# Shaping a minibinder against an actinomycete decarboxylase

An arginine on a target loop meets the starting binder at three points, making two hydrogen bonds to its backbone and touching an aromatic ring. The target is 2-oxo-4-hydroxy-4-carboxy-5-ureidoimidazoline decarboxylase from Actinomycetes, and its partner is a 91-residue minibinder. Every structure and binding outcome here is computed, and none is measured.

Target sequence: MGLEGFNAVDAGSARGELLTCCDVPWWADRLVEGRPYPDLAALLDAADEALGELTDADVDRALDAHPRIGDRATGQSATEQGAVRRDTKTLAALAEVNRRYEKRFDRVFLICATGLGADEILAAAERRLGNDDAGERAVVRDELRKIALLRLRKVVGG

Starting binder: MSERLRELLEDMEILLDQMERVQRRGRSGPRFDEIYESLRRVYERALRDGSSSPERDREKIRAIEGALRRLERYFASLSPEEFARLFFGIN

This is the structural model for those sequences.
Amino acid sequence: MGLEGFNAVDAGSARGELLTCCDVPWWADRLVEGRPYPDLAALLDAADEALGELTDADVDRALDAHPRIGDRATGQSATEQGAVRRDTKTLAALAEVNRRYEKRFDRVFLICATGLGADEILAAAERRLGNDDAGERAVVRDELRKIALLRLRKVVGG
Amino acid sequence: MSERLRELLEDMEILLDQMERVQRRGRSGPRFDEIYESLRRVYERALRDGSSSPERDREKIRAIEGALRRLERYFASLSPEEFARLFFGIN
């Protein structure tokens, strides 16, 4: 919906769009209250600053959020550039690192996968399994930040 | 039991466990659940039949491969974003 649309739409609609980027209500509310933004960079800077203020509880909420269900069969191939391969061996390998990660850290394995292939994701998971809890929480914050800003750019950069 | 059958059963077990975690987090939908149930039934049937011979192993392998191809087609139908949301667990 472009920046002008975002600045002009009712607060509830703007809030809803922001929650799709990062499901933390006070973060969304602050960005709504900061409207109008003069340009996309101003919005992204405000969003990024507020992301730096997330508590561990906020991060946990964002990780536990229920995504929209991938219930639609599109028929389009997932072989686009940057897409993870969907063969059984790849899926099983990703599932196994998810299992190991969740067992160690008691949270889902979060990674901004844009531009990464399966081998890069698996290598990142192996490295991160070596982190202590504080170090891994810092990585999770950075990944969440990257995902949220990427999604916000898509919603507003229109 | 043949080595191929063992490898397929290990992959199925890992994948079923992942799909169950997706369901417990409330991230699945009817089509996901159908694919899950199809795979689970084939897996459990293969384990229930404790006998092993080259012919029995080939029968189990064919059933498992069919279910895995359906699974692969389902995940291939997802956009990168849908796949990441289901598999890596973020909104």
């Amino acid at each position: 919906m472009g920046l002008e649309g975002f600045n002009a739409v009712d607060a509830g609609s703007a809030r809803g769009e922001l929650l799709t980027c990062c499901d933390v209500p006070w973060w969304a509310d602050r960005l709504v209250e900061g409207r109008p933004y003069p340009d996309l960079a101003a919005l992204l800077d405000a969003a990024d600053e507020a992301l730096g203020e997330l508590t561990d509880a906020d991060v946990d909420r964002a990780l536990d959020a229920h995504p929209r269900i991938g219930d639609r069969a599109t028929g389009q191939s997932a072989t686009e550039q940057g897409a993870v391969r969907r063969d059984t061996k790849t899926l099983a390998a990703l599932a196994e690192v998810n299992r190991r990660y969740e067992k160690r850290f008691d949270r889902v394995f979060l990674i901004c996968a844009t531009g990464l292939g399966a081998d890069e994701i698996l290598a990142a998971a192996e490295r991160r399994l070596g982190n202590d809890d504080a170090g891994e929480r810092a990585v999770v914050r950075d990944e969440l930040r990257k995902i949220a800003l990427l999604r916000l750019r898509k919603v507003v950069g229109g | 039991m043949s080595e191929r059958l063992r490898e397929l059963l290990e992959d199925m077990e890992i994948l079923l466990d992942q799909m169950e975690r997706v369901q417990r987090r409330g991230r699945s939908g009817p089509r996901f659940d159908e694919i899950y149930e199809s795979l689970r039934r084939v897996y459990e049937r293969a384990l229930r039949d404790g006998s092993s011979s080259p012919e029995r192993d080939r029968e189990k392998i064919r059933a498992i491969e069919g279910a895995l191809r359906r699974l692969e087609r389902y995940f291939a139908s997802l956009s990168p974003e849908e796949f990441a949301r289901l598999f890596f667990g973020i909104n």

That arginine is target Arg86. Nearby, binder helices 1, 3 and 4 gather around the target helix that carries Leu91, Leu94 and Glu102.

## Gln18His and Gly29Asp

What do histidine in helix 1 and aspartate in the following loop do? The mutant is predicted to bind more tightly than the start. His18 keeps glutamine's packing against target Ala95 and Asn98 without its hydrogen bond, while Asp29 newly reaches target Ile69. Binder Phe88 also gains a backbone hydrogen bond to target Ile111. Either replacement could be responsible, and both enter the current lead.

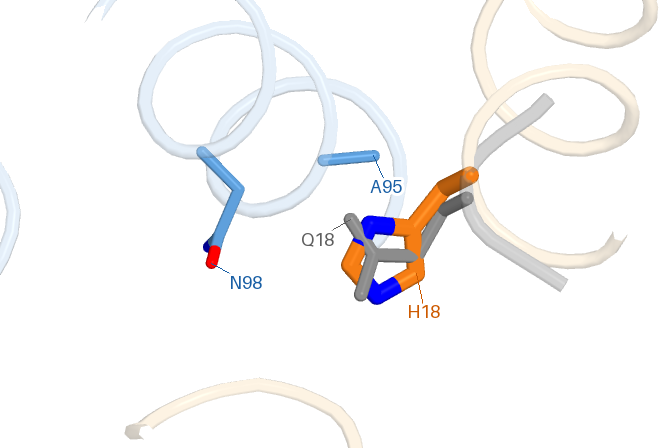
Gln18His beside target Ala95 and Asn98, with the old side chain gray, the new one orange and target residues blue. Here and below, any dashes link polar atoms that lie close in one sampled model; some don't hold up in repeat predictions, and the text doesn't count them.

## Arg27Leu and Asn91Gln

How does binding respond to a loop leucine and a longer terminal amide? Predicted binding is about unchanged. Leu27 gives up arginine's hydrogen bonds to the target backbone at Leu63 and Ala65, and Gln91 keeps only a backbone bond to target Arg151. The lost contacts appear dispensable, but the current lead stays.

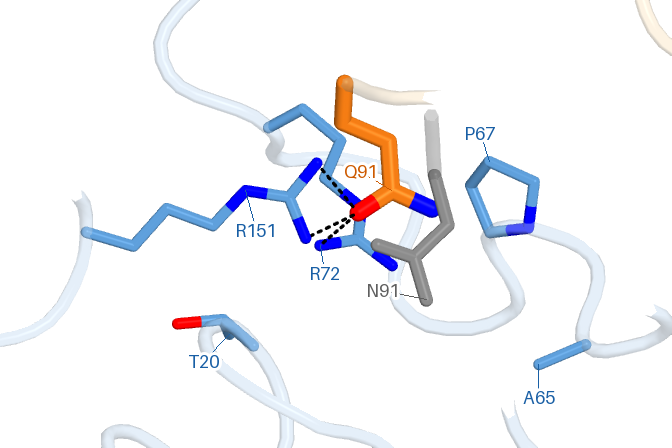
Asn91Gln near target Ala65, Pro67 and Arg151, with the old binder laid onto the new pose.

## Arg25Leu and Glu82Val

What if two charged helix residues become hydrophobic? The result is a predicted loss. Leu25 cannot reproduce arginine's salt bridge to target Glu102 and leaves target Val108. Val82 abandons glutamate's contacts with target Ile69 and Gly70. Both shorter side chains probably lack the necessary reach and polarity.

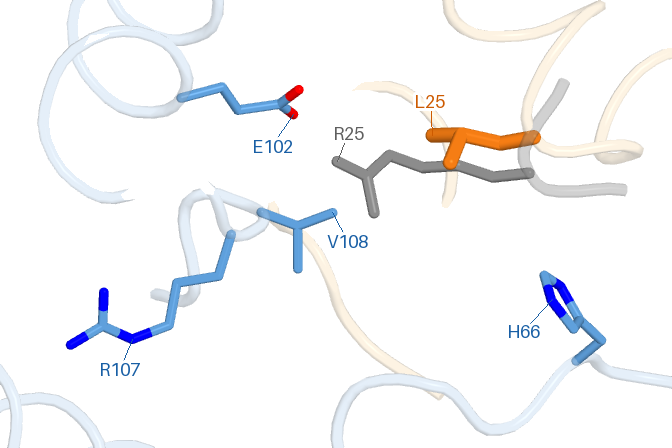
Arg25Leu with target His66, Glu102 and Val108.

## Glu82Phe and Ile90Leu

What about a ring in helix 4 and different branching in the tail? They are predicted to weaken binding. Phe82 still touches target Ile69 but loses the hydrogen bond to target Gly70, while Leu90 trades target Ile147 for Leu110. The backbone bond between binder Phe88 and target Ile111 also disappears, which may contribute.

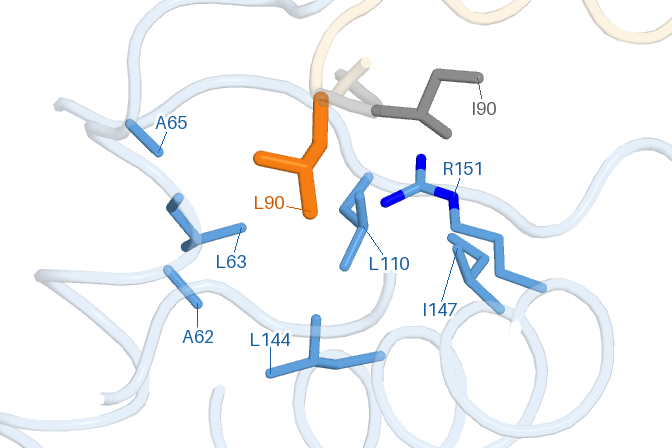
Ile90Leu among target Leu110, Ile147 and Arg151.

## Ser28Val, Phe75His and Phe88Ile

What follows from replacing a loop serine and two phenylalanines? This mutant is a poorer predicted binder, and its pose shifts. Phe88 sits in a hydrophobic pocket of target Val84, Leu94, Ile111, Ala113 and Ile121, whereas Ile88 touches only target Val108. Val28 loses a backbone bond to target Arg68, while His75 retains the old contacts. The vacated pocket seems the likeliest cause.

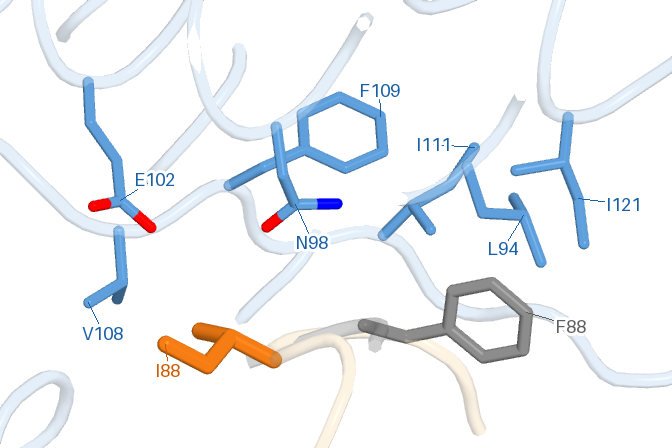
Phe88Ile with target Leu94, Val108, Ile111 and Ile121.

## Gln23Arg, Phe75His and Pro80Glu

How does that same histidine fare alongside two new charges? The combination is predicted to strengthen binding. In helix 4, Glu80 exchanges proline's packing against target Ser77, Ala78 and Gln81 for a salt bridge to target Arg86. His75 adds packing against that arginine, while position 23 makes no lasting contact before or after. Closer engagement of the arginine may explain the gain, and all three replacements join the current lead.

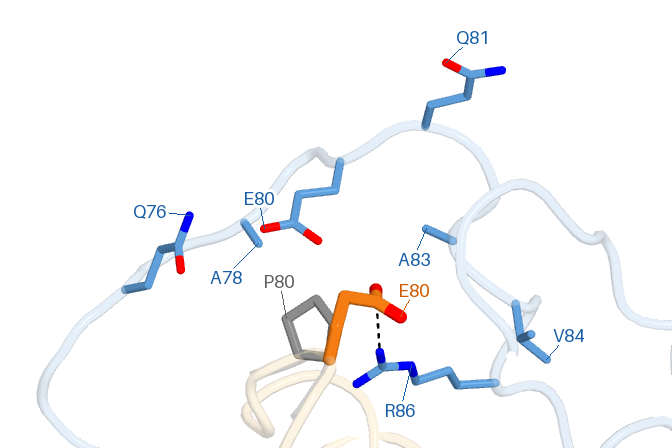
Pro80Glu with target Ala78, Gln81 and Arg86.

## Arg21His and Leu68Ile

What do a shorter side chain in helix 1 and an isomer in helix 3 bring? They bring a large predicted loss. Arg21 forms a salt bridge to target Glu102 and bonds to the backbone of target Ala95. His21 reduces the bridge to a hydrogen bond and misses the backbone. Ile68 touches target Thr88 as leucine does, so suspicion falls on position 21.

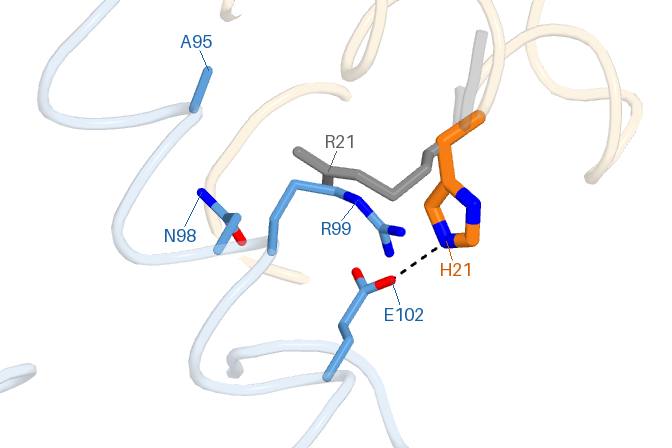
Arg21His beside target Ala95, Arg99 and Glu102.

## Glu72Ser, Phe87Val and Phe88Tyr

What happens when two side chains shrink and a ring gains a hydroxyl? The mutant is predicted to bind far more weakly. Ser72 loses glutamate's hydrogen bonds to target Thr88, and Val87 no longer reaches target Leu91 or Ala95. Tyr88 stays in the pocket but loses target Ile111, perhaps because its hydroxyl suits those nonpolar surroundings poorly.

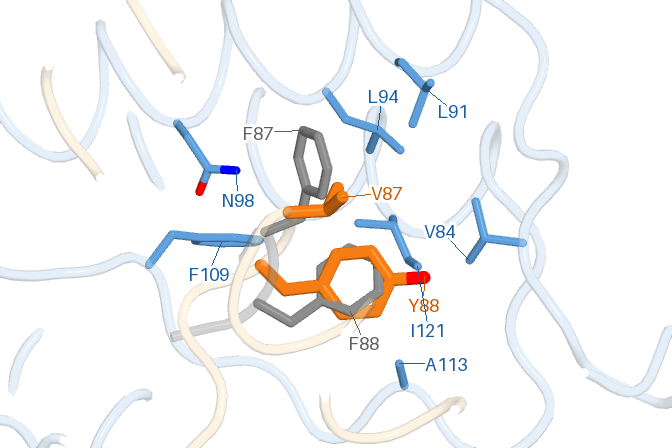
Phe88Tyr and Phe87Val among target Val84, Leu91, Leu94 and Ile121.

## Glu80Ala and Phe87Gly

How does helix 4 take to being trimmed twice? This is predicted to destabilize the complex greatly, and the pose moves. Ala80 swaps the salt bridge to target Arg86 for a backbone bond to target Gln81. Gly87 loses all of phenylalanine's packing against target Leu91, Leu94 and Ala95, and its flexibility may also loosen the helix.

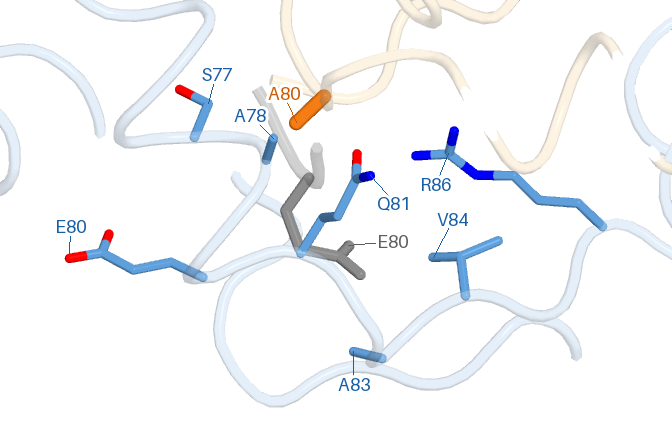
Glu80Ala with target Gln81 and Arg86.

## Asp11Lys and His75Phe

What if a helix 1 charge is reversed and phenylalanine returns to helix 3? Predicted binding holds roughly level, and neither replacement is kept. Lys11 loses aspartate's salt bridge to target Lys89 but still touches target Thr88 and Ala92. Phe75 stops packing against target Arg86 yet keeps its backbone bond there. Neither lost contact appears essential.

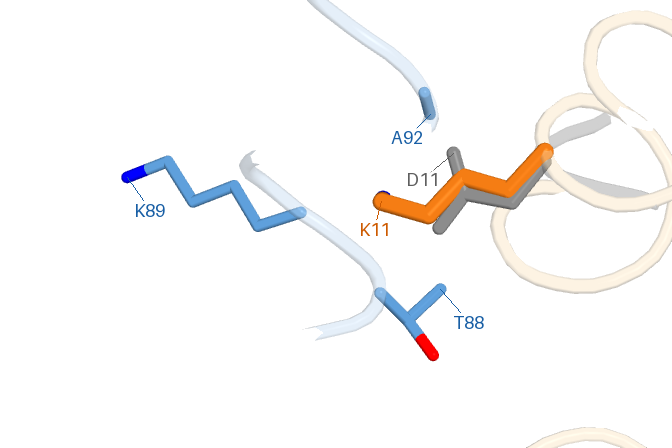
Asp11Lys beside target Thr88, Lys89 and Ala92.

## Glu72Gln, Phe83Ala and Arg85Lys

Where do two conservative replacements and a removed ring lead? They give a much poorer predicted binder with a shifted pose. Ala83 loses phenylalanine's contacts with target Val84, Arg86, Leu91 and Leu94, probably leaving a cavity. Gln72 drops the hydrogen bonds to target Thr88, and Lys85 the salt bridge to target Asp71, so all three may contribute.

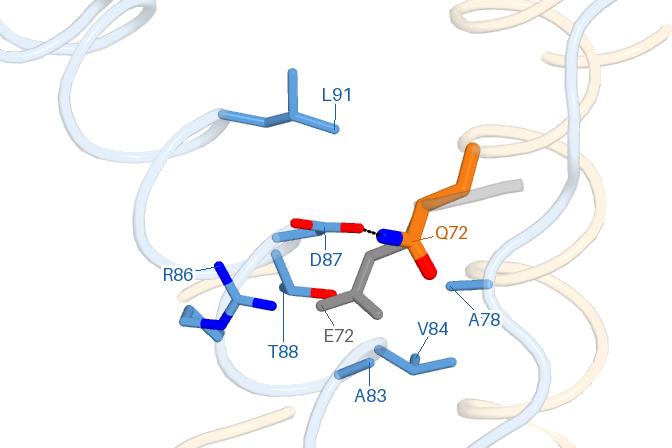
Glu72Gln near target Asp87, Thr88 and Leu91.

## Asp11Tyr, Arg25Val and Phe87Met

What comes of removing two helix 1 charges and putting methionine in helix 4? Predicted binding weakens sharply. Tyr11 and Val25 forfeit the salt bridges to target Lys89 and Glu102, respectively. Met87 holds target Leu94 but releases Leu91 and Ala95, suggesting that a flexible chain covers this surface less well than a flat ring.

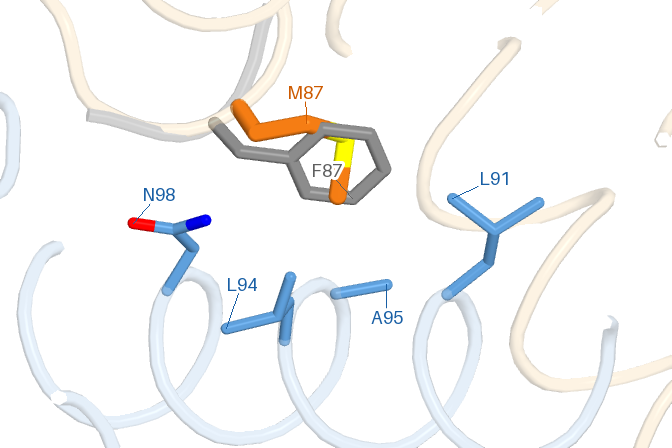
Phe87Met with target Leu91, Leu94, Ala95 and Asn98.

## Arg21Phe and Arg27Leu

How do hydrophobic residues perform in place of two arginines? They are predicted to destabilize the complex. Phe21 merely rests against target Glu102, and binder Arg25 loses its salt bridge there too. Leu27 leaves the target backbone, but its earlier appearance in a neutral mutant points toward position 21 as the cause.

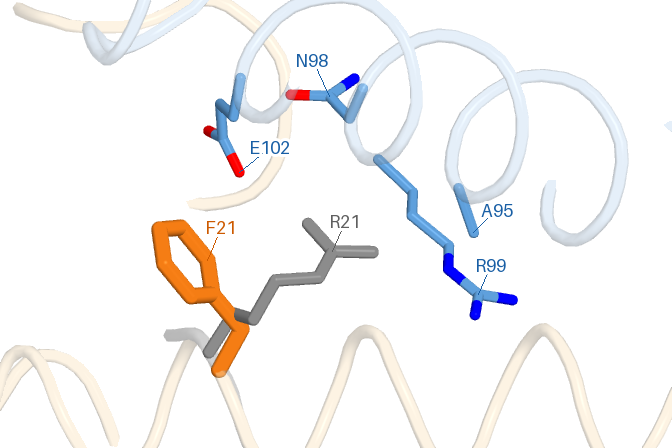
Arg21Phe beside target Ala95, Arg99 and Glu102.

## Asp11Glu, Asp17Arg and Glu82Lys

What if one acid lengthens and two turn basic? The predicted loss is large. Glu11 keeps the bridge to target Lys89, Arg17 loses a glancing contact with target Arg99, and Lys82 removes a like-charge pairing with target Asp71. These local changes hardly explain the outcome, though binder Arg21 also loses its bridge to target Glu102.

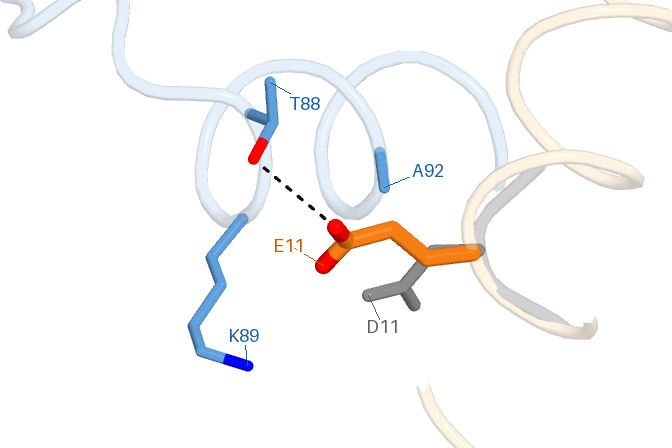
Asp11Glu with target Thr88, Lys89 and Ala92.

## Glu80Thr and Ile90Tyr

What do threonine in helix 4 and tyrosine in the tail offer? The mutant is predicted to bind about as well as the current lead, which stays. Thr80 gives up the bridge to target Arg86 and touches target Ala113. Tyr90 keeps target Ile147 and adds Val108, Leu110 and a hydrogen bond to the Ile111 backbone. The two effects may cancel.

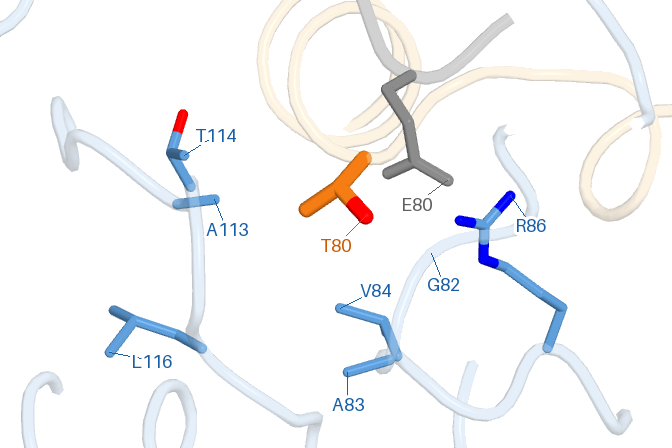
Glu80Thr near target Arg86 and Ala113.

## Arg25Phe, Gly89Met and Ile90Asn

How does a ring in helix 1 combine with a remodelled tail? Together they are predicted to weaken binding greatly. Phe25 loses target Glu102 and Val108. Met89 loses glycine's backbone bond to target Phe109, possibly because the tail needs glycine's flexibility. Asn90 keeps target Ile147 and adds a hydrogen bond to target Arg151, apparently too little to compensate.

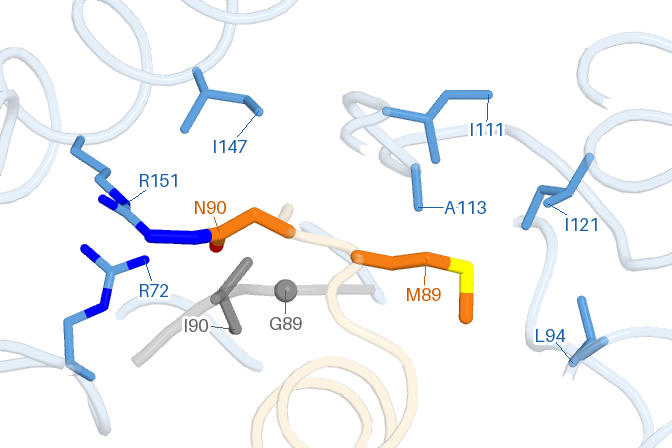
Gly89Met and Ile90Asn near target Ile111, Ile147 and Arg151, with the old binder laid onto the new pose.

## Leu78Phe and Phe88Val

What if a loop gains a ring while helix 4 gives one up? The mutant is a far poorer predicted binder. Phe78 keeps leucine's backbone bond to target Arg86 and adds contacts with target Ile69 and Ala78. Val88, however, leaves the pocket and touches only target Phe109. Like isoleucine, it seems too short to stand in for the ring.

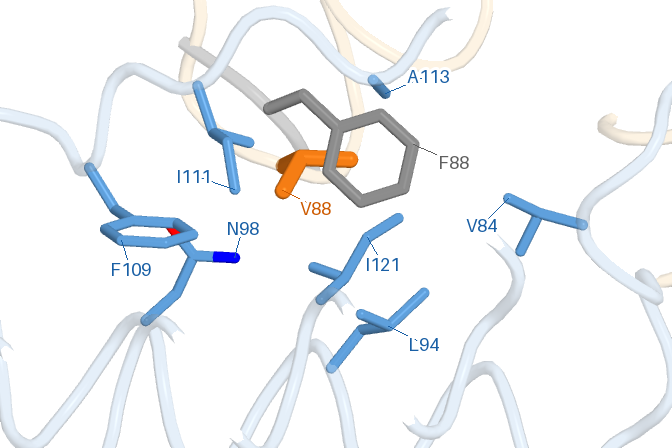
Phe88Val among target Leu94, Phe109, Ile111 and Ile121.

## What this target wants from a binder

The best design carries Gln18His, Gln23Arg, Gly29Asp, Phe75His and Pro80Glu. It is predicted to bind far more tightly than the start, with a confidently modelled interface.

Final binder: MSERLRELLEDMEILLDHMERVRRRGRSDPRFDEIYESLRRVYERALRDGSSSPERDREKIRAIEGALRRLERYHASLSEEEFARLFFGIN

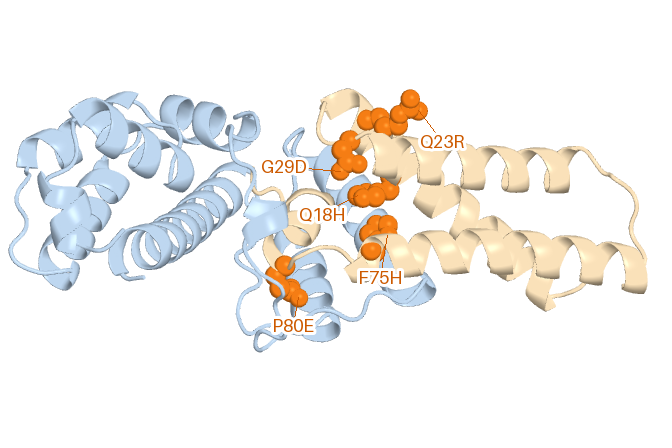
The final complex, with the target pale blue, the binder pale orange and side chains that differ from the start as orange spheres.

The predictions favor a hydrophobic core of binder Phe83, Phe87 and Phe88, covering target Leu91 and Leu94 and filling the pocket by target Ile111. Around it, they favor long, positive side chains at binder positions 21 and 25, facing target Glu102. Binder Glu72, bonded to target Thr88, and binder Gly89 in the tail also look worth keeping. An acid at binder position 80 suits target Arg86, although neutral mutants suggest some freedom there and at binder positions 11, 27, 75, 90 and 91.

Since every mutant combines replacements, these assignments are inferences. The predictions argue most consistently against shrinking the core rings or replacing the two arginines that face target Glu102, even when new contacts appear elsewhere.